# Side-chain changes in a minibinder for a tail assembly protein

The target is a tail assembly protein, or possibly one domain of it.

Target sequence: MNTFTVNGKEYKAKAFDFNLVCDLEDMGISLEQAGKKPMSMVRAYFGLCAEKGIKFAGKEMEAHIIGGGTFDDIMSAISDEMEKSDFFRSLKKKAETEDAENQTEAK

Starting minibinder: MSEELRRTLRALRDDGVVSEEQYREIRDYMEREGDPLDEFLLSMVGPEHAQGRAKNPPTLQRLLRRVRRYRQ

Predicted starting complex, target first:
């Protein structure tokens, strides 16, 4: 079971399925915006895992960092769940098709 | 990859966080294969480096592992 620690408490990492992606979008974080708003992505994901609002998640993340914690645990959890995701993997198959077309054009 | 991420990657090279070779590997990978996870990882390298004095930020190592898996 994939877990991470924030502010001295352990949480279960949520699977990166279609419903989680939709929940993140409802909170204002599309997948494409995760790279532009990485702190908001971390806060939103943690809030969903804790089953609490973004204000709780933000306060706990802040206390975690102030108390000497790092982003390593939650970043590891997010990364692992995205890599395991059948949904996310399906999006990658489309990118591979485009890469093959791009190689043909380069010739 | 967005102009913000290109600027981020250049800054990481200029600050010595990534080598010139690592910079080129990541750049080339991000332009062809980069997915939302890769962009998220790259965007977090700077914040992690600023917090720690770690020689090899963990998120950078995760990104490099993905880049090198693609090359091989």
């Amino acid at each position: 079971m994939n877990t991470f620690t924030v502010n001295g408490k352990e949480y279960k990492a949520k699977a990166f399925d279609f419903n989680l992606v939709c929940d993140l979008e409802d909170m204002g974080i599309s997948l494409e915006q995760a790279g532009k708003k990485p702190m908001s992505m971390v806060r939103a994901y943690f809030g969903l895992c804790a089953e609490k609002g973004i204000k709780f998640a933000g306060k706990e993340m802040e206390a975690h960092i102030i108390g000497g914690g790092t982003f390593d645990d939650i970043m590891s959890a997010i990364s692992d769940e995205m890599e395991k995701s059948d949904f996310f993997r399906s999006l990658k198959k489309k990118a591979e098709t485009e890469d093959a077309e791009n190689q043909t054009e380069a010739k | 990859m967005s102009e913000e991420l290109r600027r981020t990657l250049r800054a990481l090279r200029d600050d010595g966080v990534v080598s010139e070779e690592q910079y080129r590997e990541i750049r080339d990978y991000m332009e062809r294969e980069g997915d939302p996870l890769d962009e998220f990882l790259l965007s977090m390298v700077g914040p992690e480096h600023a917090q720690g004095r770690a020689k090899n930020p963990p998120t950078l190592q995760r990104l490099l592992r993905r880049v090198r898996r693609y090359r091989q």

Nothing here has been tested at the bench: the structures and all changes in binding are computed predictions.

## 1. Phe40Tyr

We begin in the binder's third helix, where Phe40 nestles among the target's Ala34, Pro38, Met41, Val42, Met75 and Ile78. We make it tyrosine, and computed binding goes down sharply. No reliable bound structure emerges. Tyrosine adds only a hydroxyl, but these nonpolar surroundings probably offer it little room and no good hydrogen-bond partner.

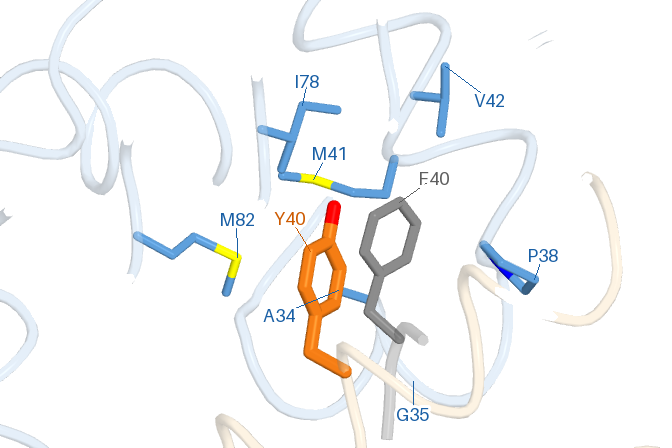
Phe40Tyr near target Ala34, Met41, Val42 and Ile78, with the old side chain gray, the new one orange and the target's residues blue. Here and below, any dashes link polar atoms that lie close in one sampled model; the text counts only contacts that most of the models share.

## 2. Phe40Gly and Arg62Glu

Now we remove that ring altogether and reverse the charge of Arg62, which lies in the fourth helix against target Ser76 and Ser79. Predicted affinity is far lower than the baseline's, and the binder's placement is uncertain. Glycine could leave a cavity and loosen the helix, while glutamate may be repelled by acidic target residues nearby. We cannot separate the two effects.

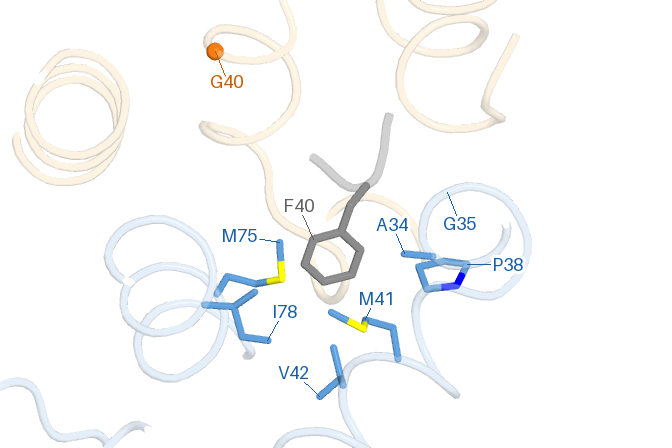
Phe40Gly, laid onto the earlier design's pose, near target Pro38, Met41, Met75 and Ile78.

## 3. Gln51Phe and Arg62Leu

Here two polar side chains become hydrophobic. Gln51, in the third helix, touches target Ile65, and Arg62 rests on the target's Ser76 and Ser79. This design underperforms badly in silico. With no trustworthy complex to inspect, we can only suggest that phenylalanine fits poorly, that leucine is a poor match for a polar surface, or both.

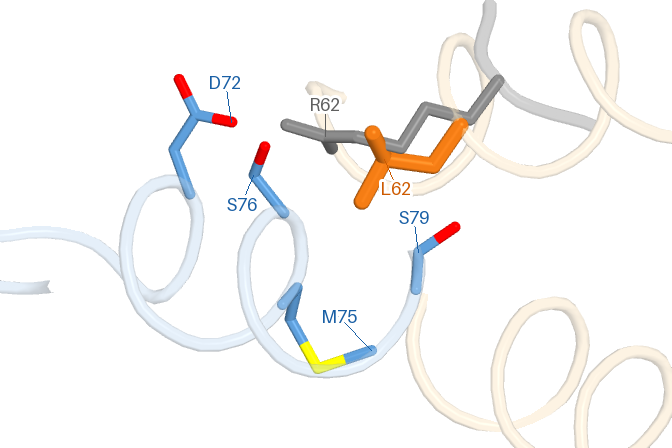
Arg62Leu beside target Asp72, Met75, Ser76 and Ser79.

## 4. Pro36Trp and Met44Leu

Both substitutions fall in the third helix. Pro36 meets target Leu31, while Met44 reaches target Pro38, Met39, Phe71 and Met75. Computed binding falls steeply, and the new contacts cannot be assigned. Tryptophan may be too bulky, or branched leucine may fail to follow the surface as flexible methionine does.

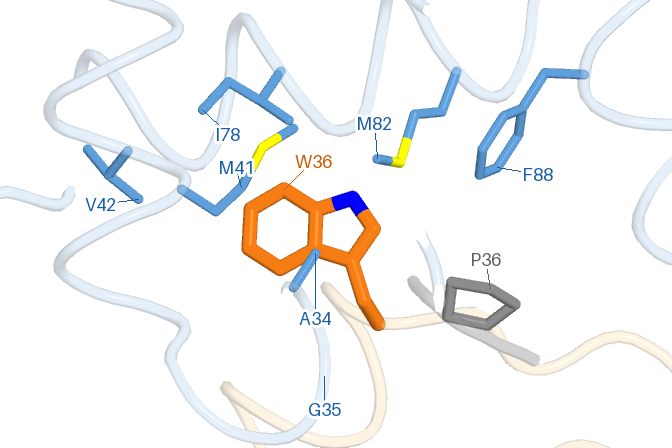
Pro36Trp with target Ala34, Gly35, Met41, Met82 and Phe88.

## 5. Thr8Arg and Val45Leu

What about residues with no consistent contact with the target? We change Thr8 in the first helix and Val45 in the third. Predicted affinity comes out much lower, with no dependable binding mode. The contacts do not explain this, though the larger side chains might disturb the binder's own packing.

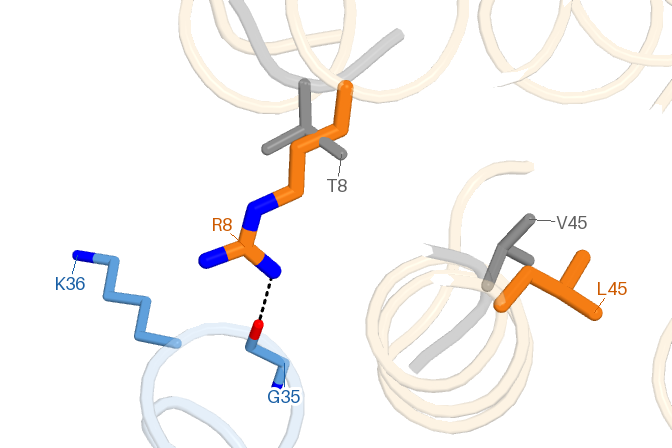
Thr8Arg and Val45Leu, shown with target Gly35 and Lys36.

## 6. Arg62Leu

This time leucine at position 62, opposite target Ser76 and Ser79, is the only substitution. The design underperforms the baseline in silico, and its pose is again uncertain. Leucine likely forfeits a long, positive side chain suited to a polar, acidic stretch of the target. The drop is smaller than in design 3, suggesting that Gln51Phe carried a cost of its own.

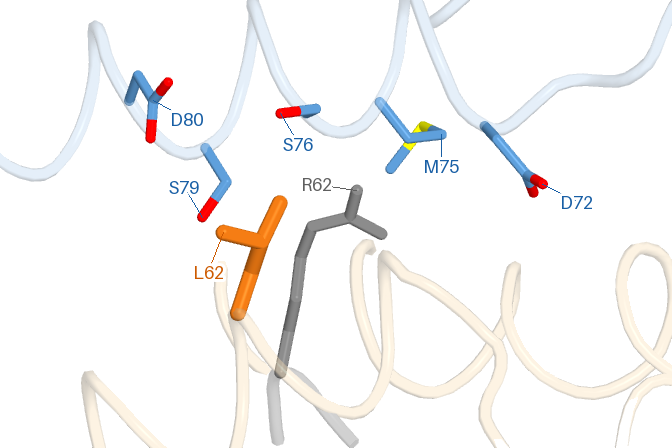
Arg62Leu near target Ser76, Ser79 and Asp80.

## 7. Phe40Arg

We return to Phe40, surrounded by the target's nonpolar side chains, and put in arginine. Computed binding goes down a long way, and no convincing complex forms. Burying a charge here would be expensive. Taken with tyrosine and glycine, this suggests a pocket that needs filling with something entirely nonpolar.

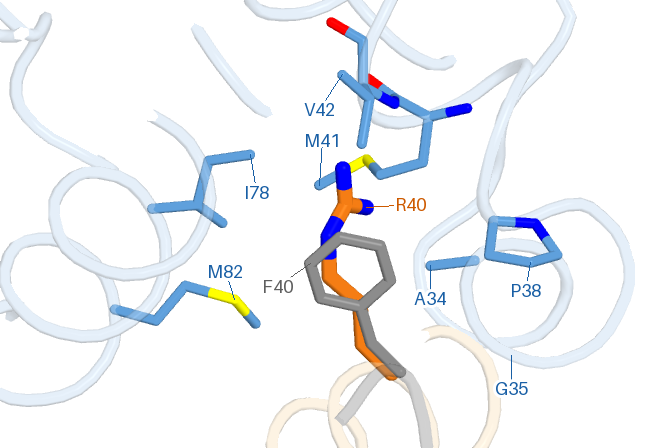
Phe40Arg, laid onto the earlier design's pose, near target Ala34, Met41, Val42 and Ile78.

## 8. Leu37Asn and Gln51Ile

Leu37, early in the third helix, sits against target Ser79, Met82, Glu83 and Phe88. It becomes asparagine, while Gln51, next to target Ile65, becomes isoleucine. The pair underperforms by a wide margin in silico and leaves the docking unresolved. Asparagine plausibly gives up hydrophobic contact with the target's methionine and phenylalanine, but isoleucine may share the blame.

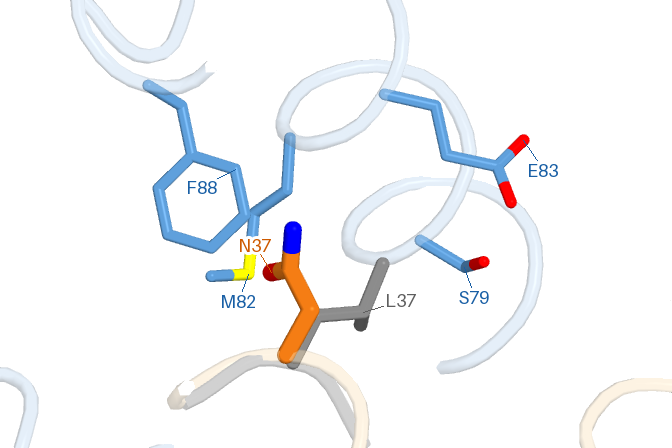
Leu37Asn, laid onto the earlier design's pose, beside target Ser79, Met82, Glu83 and Phe88.

## 9. Leu37Tyr

Next we change Leu37 alone, offering target Met82 and Phe88 an aromatic neighbor. Predicted affinity is far lower. There is no reliable structure to consult, but tyrosine is larger than leucine and asparagine is more polar, so the site may want a compact hydrophobic side chain.

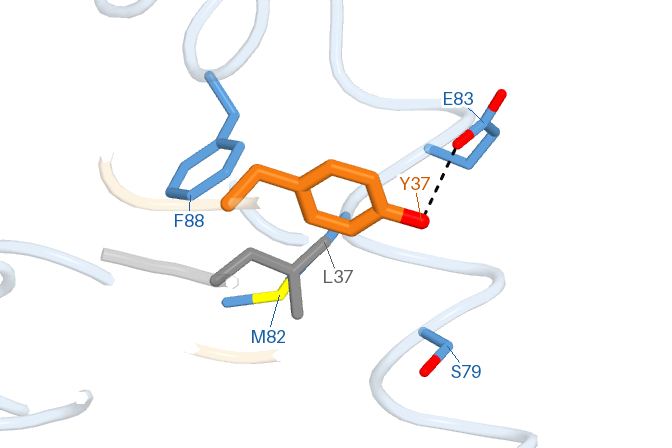
Leu37Tyr beside target Ser79, Met82, Glu83 and Phe88.

## 10. Pro47Val and Tyr70Trp

Pro47 lies within the third helix, touching target Met39. Tyr70, in the fourth, makes no lasting contact with the target. With both replaced, computed binding goes up dramatically, and this becomes our baseline.

Val47 still touches target Met39, and Trp70 stays off the interface. Elsewhere, binder Asp35 gains a salt bridge to target Lys92, and binder Ser43 hydrogen-bonds to the backbone of target Gly35. Binder Met44 and Gln51 lose touch with target Met39 and Ile65, respectively. Replacing proline restores a backbone NH and may steady the helix, but tryptophan could also help the fold, so neither gets sole credit.

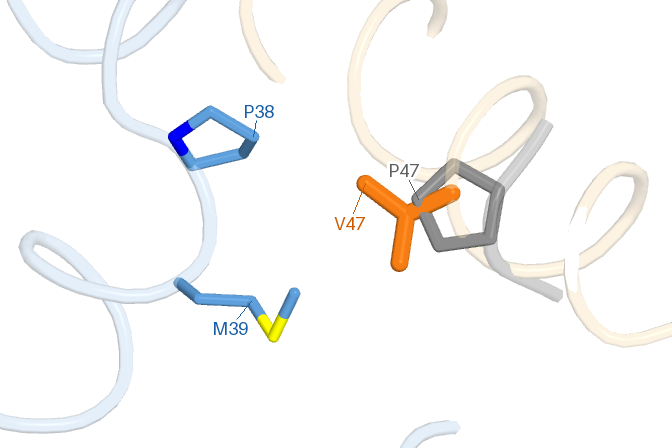
Pro47Val next to target Pro38 and Met39.

## 11. Glu48Met

One residue along the helix, Glu48 leans on target Phe71, with its negative charge close to target Asp72. The methionine version outperforms the baseline in silico, so we carry it forward. Met48 keeps the contact with target Phe71, and binder Arg62 now touches target Glu83. The likely benefit is twofold: the charge repulsion is gone, and the aromatic ring has a more hydrophobic partner.

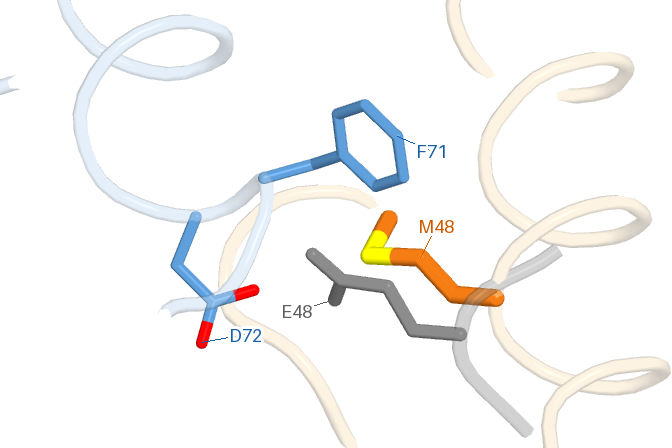
Glu48Met beside target Phe71 and Asp72.

## 12. Glu4Tyr and Val45Leu

Neither Glu4 in the first helix nor Val45 in the third regularly contacts the target. After these substitutions predicted affinity is lower, and the baseline stands. Tyr4 just grazes target Gly35, and Leu45 still finds no partner. New contacts do appear, including a salt bridge from binder Arg65 to target Glu83, so the interface does not account for the decline. Val45Leu has now featured in two setbacks, though never alone.

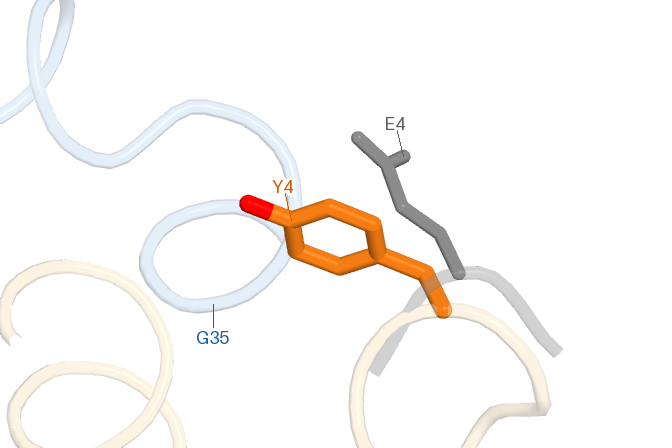
Glu4Tyr near target Gly35.

## 13. Pro57Ser

Pro57 sits in the loop before the fourth helix, only brushing target Asp72. With serine there, computed binding goes up, and we adopt the substitution. Ser57 itself makes the same faint contact. The gains are in the third helix, where Met44 regains target Met39, Val47 reaches target Phe71 and Met48 meets target Asp72. A small, less rigid loop residue may let that helix settle more closely.

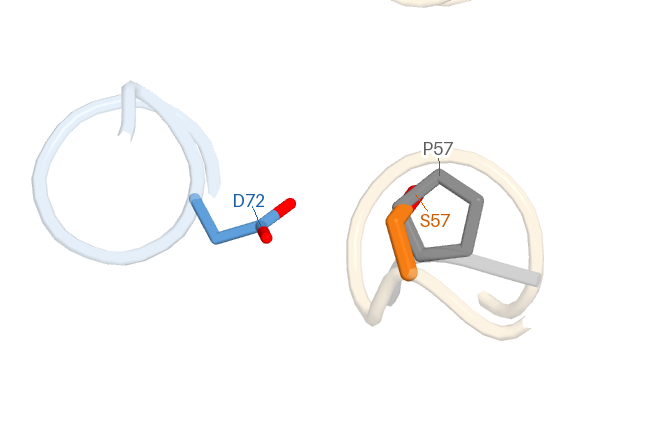
Pro57Ser near target Asp72.

## 14. Ser57Tyr

At the same loop position, still at the fringe of target Asp72, we exchange serine for tyrosine. This underperforms in silico, so serine stays. Tyr57 makes no stable contact, and binder Val47 loses target Phe71. Binder Arg53 also loses its hydrogen bond to the backbone of target Gly68 and its contact with target Thr70. The large ring probably shifts the loop, so simply avoiding proline is not enough.

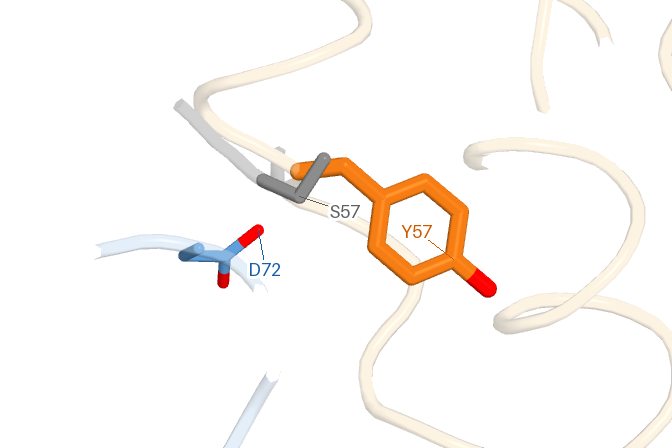
Ser57Tyr near target Asp72.

## 15. Arg66Ala

Arg66, in the fourth helix, forms a salt bridge with target Glu83 but also lies near the positive target Lys92. When we trim it to alanine, predicted affinity is much lower than the baseline's. Ala66 does not reach the target. Some contacts form elsewhere, but binder Asp35, Pro36 and Leu37 lose their packing against target Lys92, Phe88 and Ser79, respectively. The salt bridge appears to outweigh any repulsion and may help seat this end of the interface.

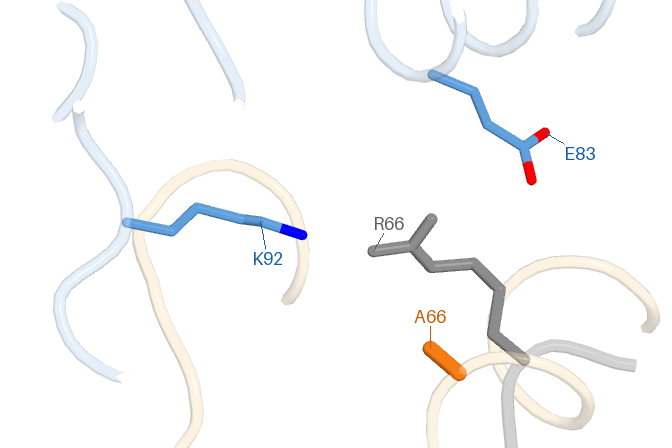
Arg66Ala with target Glu83 and Lys92.

## 16. Pro36Leu

In the baseline, Pro36 opens the third helix and touches target Leu31 and Phe88. Leucine leaves computed binding essentially unchanged, and we keep proline. Leu36 retains both contacts and adds target Glu32. Proline is well tolerated at the start of a helix, so there may be little strain to relieve.

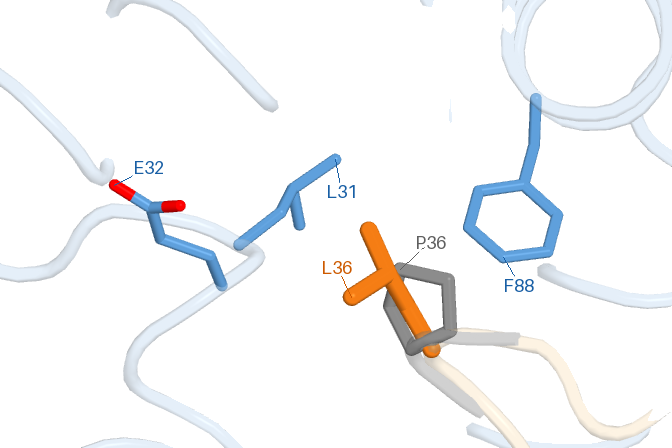
Pro36Leu beside target Leu31, Glu32 and Phe88.

## What this target wants

The best design overall is number 13, carrying Pro47Val, Glu48Met, Pro57Ser and Tyr70Trp. Its predicted affinity is far higher than the starting design's, and its interface is modelled with confidence.

Final sequence: MSEELRRTLRALRDDGVVSEEQYREIRDYMEREGDPLDEFLLSMVGVMHAQGRAKNSPTLQRLLRRVRRWRQ

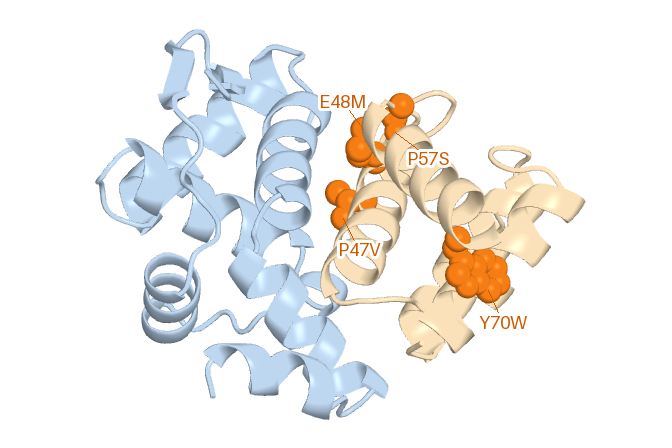
The whole final complex, with the target pale blue, the binder pale orange and the side chains that differ from the start as orange spheres.

The predictions favor a hydrophobic face on the binder's third helix. That means phenylalanine at 40, in the pocket around target Met41, Val42 and Ile78, and leucine at 37, against target Met82 and Phe88. Met44, Val47 and Met48 extend this face over target Met39 and Phe71, although the changes at 44 and 47 were never tested alone.

Around that core, they favor polar partners. Arginines at binder positions 62 and 66 form salt bridges with target Glu83, and Arg62 also pairs with target Asp80. In the final model, binder Asp35 pairs with target Lys92, while binder Ser43, Arg53 and Thr59 supply hydrogen bonds. Loop position 57 does best with small serine, and position 36 accepts proline or leucine.

The predictions argue against polar groups at 40, tyrosine at 37 or 57, a negative charge at 48 beside target Asp72, and the loss of either arginine at 62 or 66.